Researcher: A phenylalanine on one helix of our target, a DNA-binding response regulator, meets two loops of the starting nanobody.

Target: MSNQFILMVEDHYELAATVCEFLEEHGFVIDHARNLDAARNFLKTQPYHLLLLDINLPDGSGYDLCEWLRTDQGKDIPILMLTARDTLDDKLKGFTAGTDDYLVKPFDFNELVMRVKALIKRSLGEVSSSKIQIHDLILDSSTQTVTRAGQAIELPRIQFKLLKILMRNSPKVITKQEIIIELWGDEEPESDALRSHIYNLRKMVDKPFEEKLIHTISGVGLKVAFDAEAH

Nanobody: EVQLVESGGGLVQAGGFLRLSCELRGSTSRHYPTAWFRQAPGKEREFVAGMYGKPSYAEFVKGRFTISRDNAKSTVYLQMSSLKPEDTAIYFCARMGGVTPSLSEEEFAYWGRGTQVTVSS

A model of the two together, with the target as the first chain:
Amino acid sequence: MSNQFILMVEDHYELAATVCEFLEEHGFVIDHARNLDAARNFLKTQPYHLLLLDINLPDGSGYDLCEWLRTDQGKDIPILMLTARDTLDDKLKGFTAGTDDYLVKPFDFNELVMRVKALIKRSLGEVSSSKIQIHDLILDSSTQTVTRAGQAIELPRIQFKLLKILMRNSPKVITKQEIIIELWGDEEPESDALRSHIYNLRKMVDKPFEEKLIHTISGVGLKVAFDAEAH
Amino acid sequence: EVQLVESGGGLVQAGGFLRLSCELRGSTSRHYPTAWFRQAPGKEREFVAGMYGKPSYAEFVKGRFTISRDNAKSTVYLQMSSLKPEDTAIYFCARMGGVTPSLSEEEFAYWGRGTQVTVSS
Repeated sequence: MSNQFILMVEDHYELAATVCEFLEEHGFVIDHARNLDAARNFLKTQPYHLLLLDINLPDGSGYDLCEWLRTDQGKDIPILMLTARDTLDDKLKGFTAGTDDYLVKPFDFNELVMRVKALIKRSLGEVSSSKIQIHDLILDSSTQTVTRAGQAIELPRIQFKLLKILMRNSPKVITKQEIIIELWGDEEPESDALRSHIYNLRKMVDKPFEEKLIHTISGVGLKVAFDAEAH
Repeated sequence: EVQLVESGGGLVQAGGFLRLSCELRGSTSRHYPTAWFRQAPGKEREFVAGMYGKPSYAEFVKGRFTISRDNAKSTVYLQMSSLKPEDTAIYFCARMGGVTPSLSEEEFAYWGRGTQVTVSS
């Protein structure tokens, strides 16, 4: 594998230099930005596998950088926040801004490297496993495509998400309530909205094909599975 | 466990030289900040010099003391020169418990037993 690149955003020079030396000994390549403006310039000009980001910087909040990265730049690299305090307000701001994990100062170097490695591994594993395949049904999250028996299937966004939920959890049965929460959050859909999407999803994915992969388990929920023994 | 062992203290005349050593034993990264503190009789313990990537010094020792590190030996040194009777104190080596921007005394979790430095007039 090629080198793994980290951007550290921290205004305290000695802390940053010390952390950079430690991570370099663990095989990472580190760039250091002393403020948000410098960090944005780095992020525009080269890719990183992880952002190690202090909340408080001389030109603003690290949360502003998270939001900018997620919304304006559309990048989904892992973010490990450095915080002086582990409070409910800081955790809520982090979840809203799209952070992935926190490390509270004063922190241990071994904990730092373990969290960095875990976040990068998860991110790389998600890219590597962007395809889900059940029998001849393939869903690719990275390209937002679905094929069944080699034929491309065009799905509306909601039905793509529905199929992904079912395939990701195959062969487990997922309850209708769990699906509703995943698709619509806490907002209640119209009566029969889920039923309509299930019907349309089957029409595209199952009905034209010999093997049926989408199963309703009466009184429980739905699953996607291939049952070779039925045939 | 982390253990800090100071050595090199002793009696010296004003204007003299001493080198204090602090060996860091146990499982520890060389990257944790270390520092020297001192405590004269009847006084509060005070920062003398620290190594947080680079050296820093209290104003009262400017130009007279030098902190350095030998990573191969896991040892931090305090080279003391132009010693004054006011430098008489117990000198303690300390290491931070975790990584944080501050070199304040409360951030240091591991302390040596100290080594006496006595400067006679």

Modeller: That is target F109, contacted by binder H31 and Y32 in CDR1 and V99 in CDR3. Nanobody numbering is sequential, not an antibody scheme. All structures and binding effects here are computed estimates, untested by experiment.

Researcher: Does the binder swap T28N strengthen or weaken the complex?

Modeller: It is predicted to strengthen it, and becomes the incumbent. In CDR1, T28 has no consistent partner. N28 rests against target F22 and hydrogen-bonds to target N110, probably because its amide reaches farther than threonine's hydroxyl.

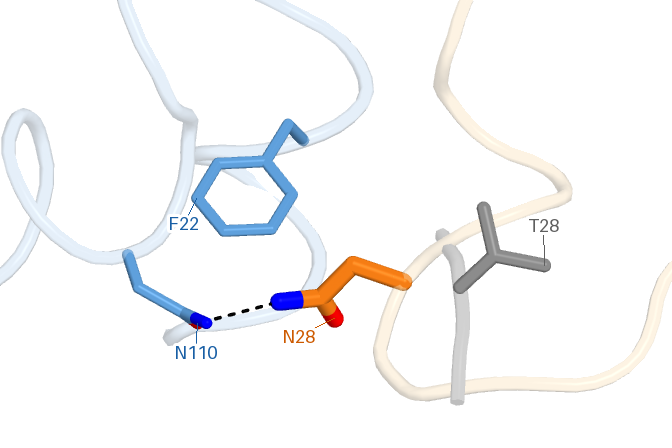
T28N beside target F22 and N110, with the old side chain gray, the new one orange and target residues blue. Dashes in these pictures mark polar contacts in a single prediction; only those that persist from model to model count as bonds in the text.

Researcher: Explain what H31F, G98K, T100S and E107L do together.

Modeller: They leave predicted binding about unchanged, so the incumbent stays. F31 adds contact with target E21 but loses histidine's hydrogen bond to E25. In CDR3, K98 lies along target P106, F107 and D108, while S100 and L107 touch P106. Gains and losses may cancel.

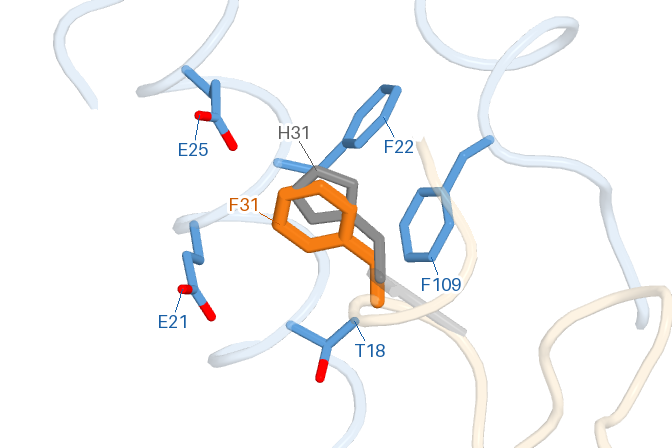
H31F among target T18, E21, F22, E25 and F109.

Researcher: If S27N and Y52G were the only differences from the incumbent, would binding stay the same?

Modeller: No, it is predicted to fall sharply, with no reliable bound arrangement. Binder S27 only grazes target N110, whereas Y52 in CDR2 covers target H12, E14 and L15. Losing that ring is the likelier cause, though neither swap appears alone.

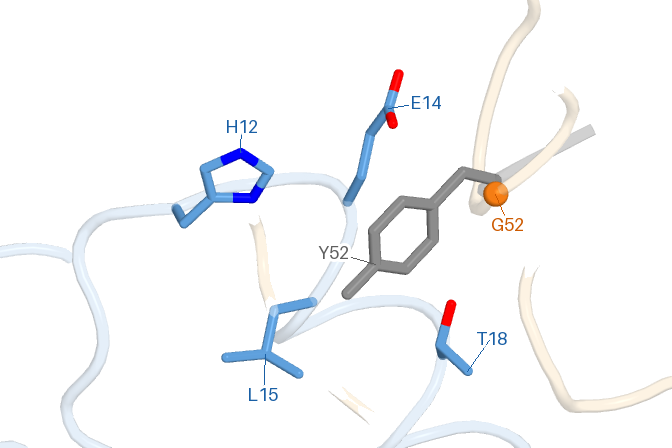
Y52G near target H12, E14, L15 and T18.

Researcher: My colleague thinks the H31F, E107Y mutant binds more poorly. Is that true?

Modeller: No, it is predicted to bind more strongly, and takes over as incumbent. F31 sits against target E21, F22, E25 and F109, and its backbone hydrogen-bonds to T18. Binder Y107 leans on target P106, which the glutamate hardly reached. Aromatic rings suit both phenylalanine and proline neighbours, but the credit belongs to the pair.

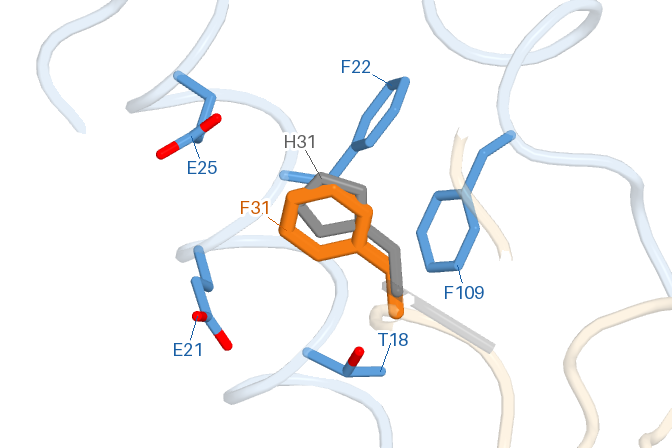
H31F with target T18, E21, F22, E25 and F109.

Researcher: Do Y52I, G53K, G98K and V99F strengthen or weaken the complex?

Modeller: They strengthen it in the model, and all four carry forward. I52 keeps only target E14 of tyrosine's partners, but K53 runs along target E14, A17 and T18, hydrogen-bonds through its backbone to E14 and forms a salt bridge with E21. K98 settles on target P106 and F107. F99 retains valine's contacts with target L15, F107 and F109, including the backbone hydrogen bond to F107, and adds T18. Charge pairing and fuller hydrophobic packing may both contribute.

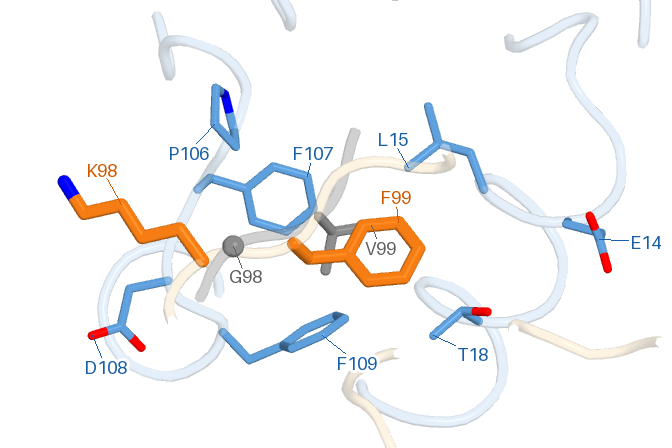
V99F and G98K near target L15, T18, P106, F107 and F109.

Researcher: Explain the effect of Y32F, F99L, T100V and P101Y.

Modeller: They severely impair predicted binding, leaving no trustworthy pose. Y32F removes the hydroxyl that likely makes the hydrogen bonds to target D108 and the F109 backbone. F99L shrinks a central side chain, T100V alters a contact with target P106, and P101Y replaces a rigid ring beside target H12 and L15. Their shares cannot be separated.

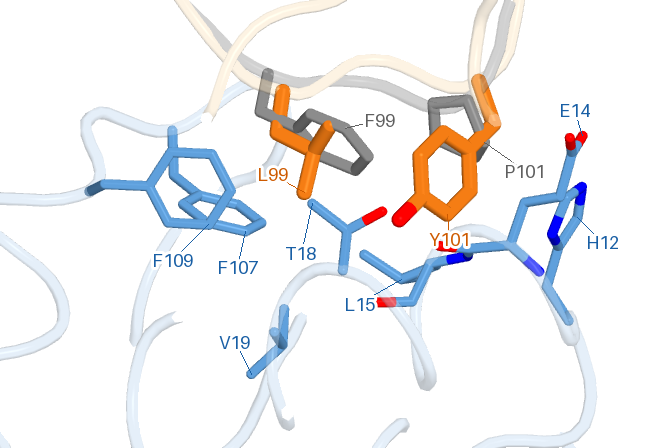
F99L and P101Y, laid onto the earlier design's pose, near target H12, L15, F107 and F109.

Researcher: With only I52Y and K53G, would binding remain the same?

Modeller: No, the model has it dropping steeply. Y52 regains target H12 and hydrogen-bonds to the L15 backbone, and binder K54 recovers an earlier salt bridge with target E14. But glycine gives up K53's contacts along the helix and its bridge to target E21. This reversal supports I52 and K53 as a pair, with the lysine probably doing more.

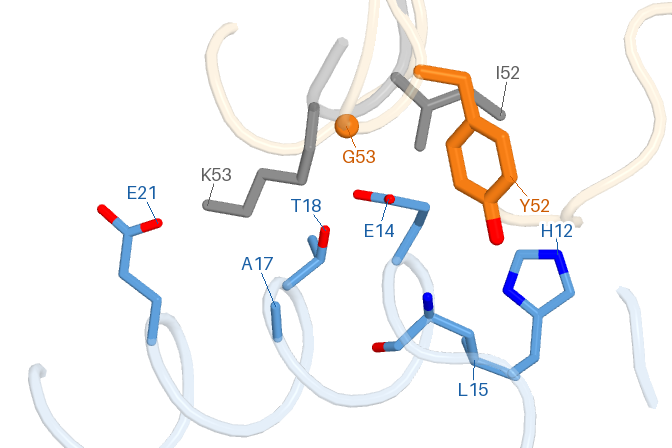
K53G and I52Y near target H12, E14, L15, A17, T18 and E21.

Researcher: Is my colleague right that F99E binds more poorly?

Modeller: Yes, far more poorly by prediction, and the binder has no dependable placement. This lone swap puts a carboxylate where the ring nestles among target L15, T18, F107 and F109. Burying a charge in such nonpolar surroundings is probably too costly.

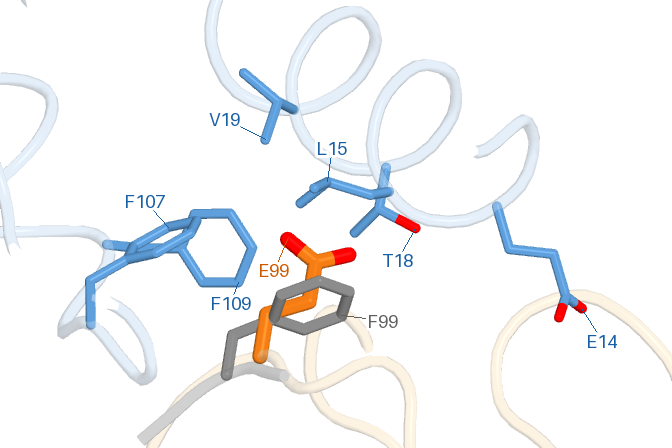
F99E, laid onto the earlier design's pose, among target L15, T18, F107 and F109.

Researcher: Do K98R and F99L strengthen or weaken the complex?

Modeller: They are predicted to weaken it greatly, and no convincing complex emerges. Arginine keeps the charge but brings a broader tip to target P106 and F107. Leucine stays hydrophobic but lacks the flat ring. Either could spoil the fit.

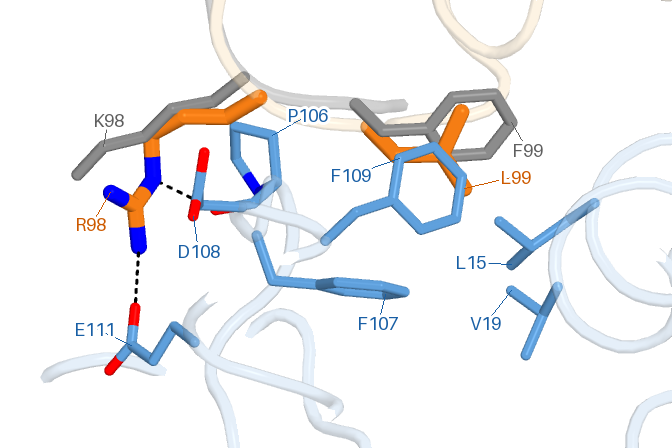
F99L and K98R near target L15, P106, F107, D108 and F109.

Researcher: Explain what K54Y and P101D do.

Modeller: They impair predicted binding, so the incumbent holds. Y54 keeps the backbone hydrogen bond to target E14 and adds packing on Y13 and E14. D101 trades proline's packing against target H12 and L15 for a hydrogen bond to H12, and binder K53 loses target T18. Losing nonpolar contact and adding negative charge near an acidic helix may outweigh the gains.

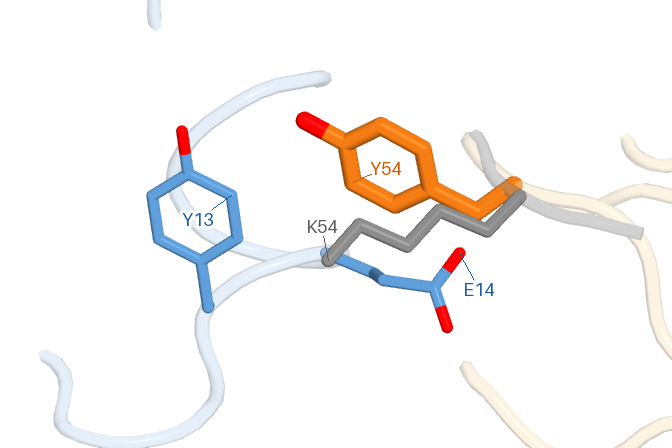
K54Y beside target Y13 and E14.

Researcher: Would binding stay the same with R30Y, F31L, Y32W and P101I?

Modeller: No, a large decrease is predicted, without a credible pose. Tyrosine cannot make R30's salt bridges to target E21 and E25. Leucine offers less surface than F31, tryptophan lacks Y32's hydroxyl, and isoleucine changes the proline contact with target H12 and L15. No single culprit can be assigned.

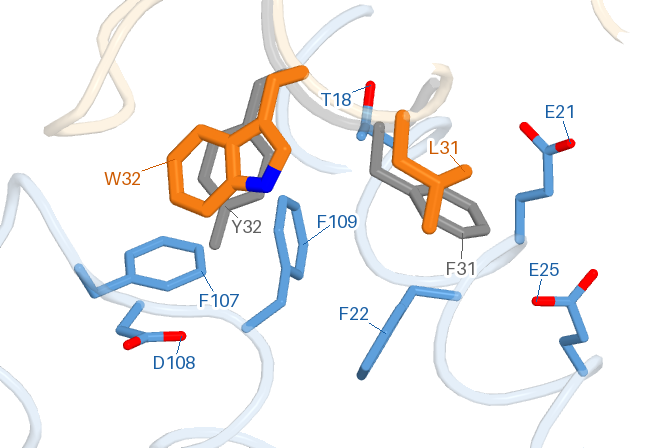
F31L and Y32W, laid onto the earlier design's pose, near target F22, E25, D108 and F109.

Researcher: My colleague expects R30K with S102D to bind more poorly. Do you agree?

Modeller: No, predicted binding is stronger, making this the incumbent. K30 keeps the salt bridge to target E25 but drops the one to E21. Binder position 102 has no lasting target contact before or after, while binder K54 picks up target Y13. These contacts do not really explain the gain.

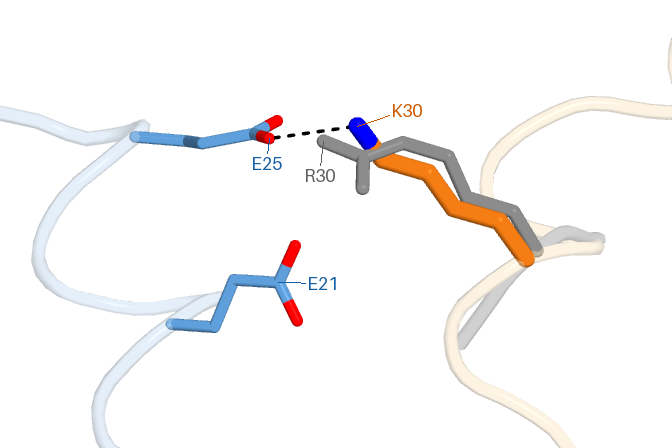
R30K beside target E21 and E25.

Researcher: Do K98I and P101S strengthen or weaken the complex?

Modeller: They weaken it drastically in the model, which finds no firm pose. Branched isoleucine replaces the long lysine lying over target P106 and F107, and serine replaces the proline against target H12. A change in CDR3's shape is plausible, but unproven.

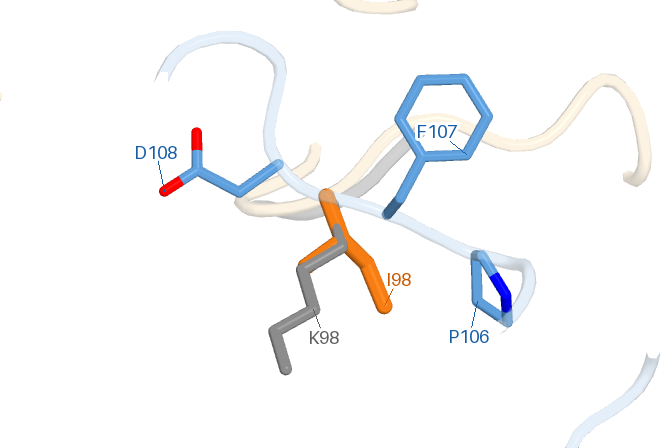
K98I near target P106, F107 and D108.

Researcher: Explain the effect of F31M with F99L.

Modeller: They badly impair predicted binding, and the binding mode becomes uncertain. Both original rings touch target T18 and F109. The replacements are still hydrophobic, which suggests that shape or aromatic character matters in at least one spot.

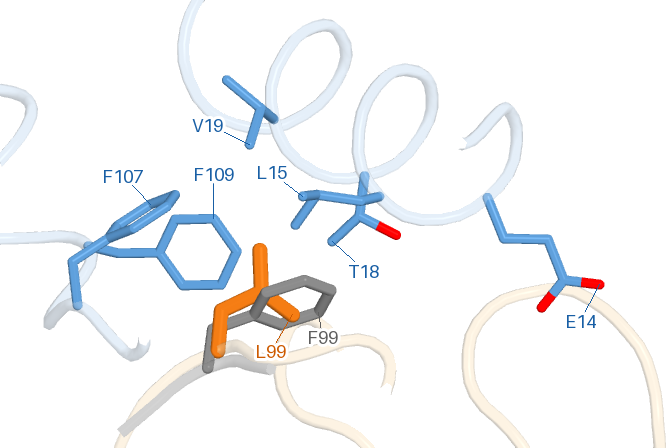
F99L among target L15, T18, F107 and F109.

Researcher: If only F31Y and F99V differed, would binding remain the same?

Modeller: No, it is expected to decrease heavily, again without a reliable pose. Tyrosine adds a hydroxyl near target F22 and F109, and valine offers less bulk beside target L15 and T18. Valine served in earlier incumbents, so either the hydroxyl fits poorly or the binder now depends on F99.

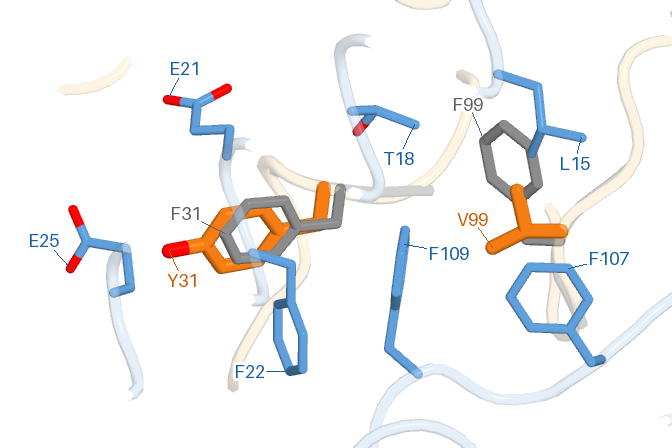
F31Y and F99V near target L15, T18, F22, F107 and F109.

Researcher: Does the F31N, K54Y, F99H, P101H mutant bind more poorly, as my colleague thinks?

Modeller: Yes, much more poorly by prediction, with no well-defined complex. Both phenylalanines flanking target F109 turn polar, probably an unfavourable match, while the residues facing target Y13 and H12 change too.

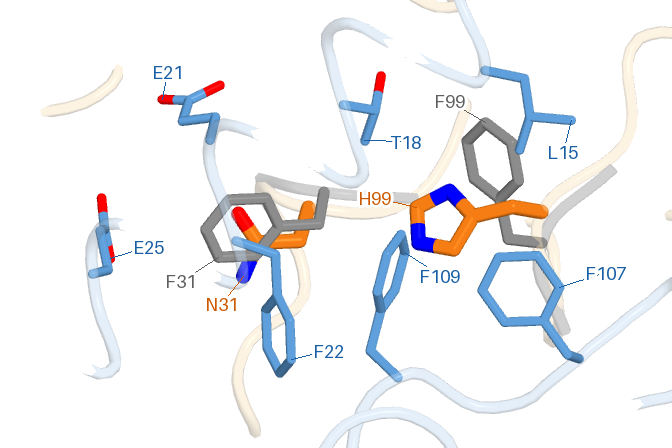
F99H and F31N, laid onto the earlier design's pose, near target L15, F22, F107 and F109.

Researcher: Which design comes out best?

Modeller: The incumbent carrying T28N, R30K, H31F, Y52I, G53K, G98K, V99F, S102D and E107Y. Its interface is confidently modelled, and its predicted binding far exceeds the starting design's.

Sequence: EVQLVESGGGLVQAGGFLRLSCELRGSNSKFYPTAWFRQAPGKEREFVAGMIKKPSYAEFVKGRFTISRDNAKSTVYLQMSSLKPEDTAIYFCARMGKFTPDLSEEYFAYWGRGTQVTVSS

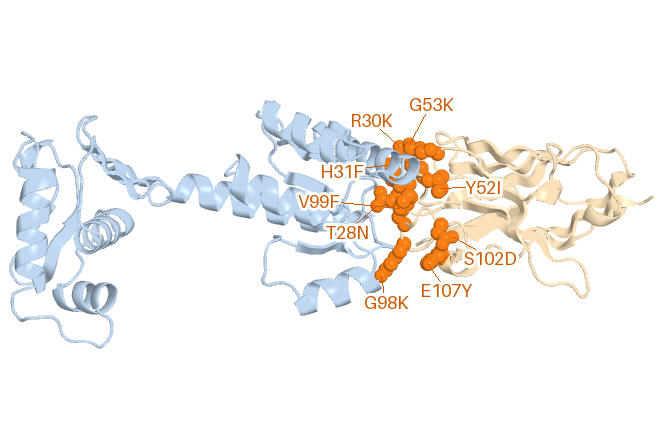
The final complex, with the target pale blue, the binder pale orange and side chains that differ from the start as orange spheres.

Researcher: What does this target want from a binder?

Modeller: The predictions favor a hydrophobic centre with polar edges. Binder F31 and F99 cover the patch formed by target L15, T18, F22, F107 and F109. Binder Y32 and N28 supply hydrogen bonds to target D108 and N110. Lysines at binder 30 and 53 pair with target E25 and E21, with I52 alongside. Binder K98 and Y107 cover target P106, and P101 meets target H12.

The predictions disfavor glutamate at binder 99 most directly. Smaller or more polar replacements for the two phenylalanines, glycine at 52, reversing the 52–53 pair and replacing P101 also fare poorly, though those lessons come from combined swaps.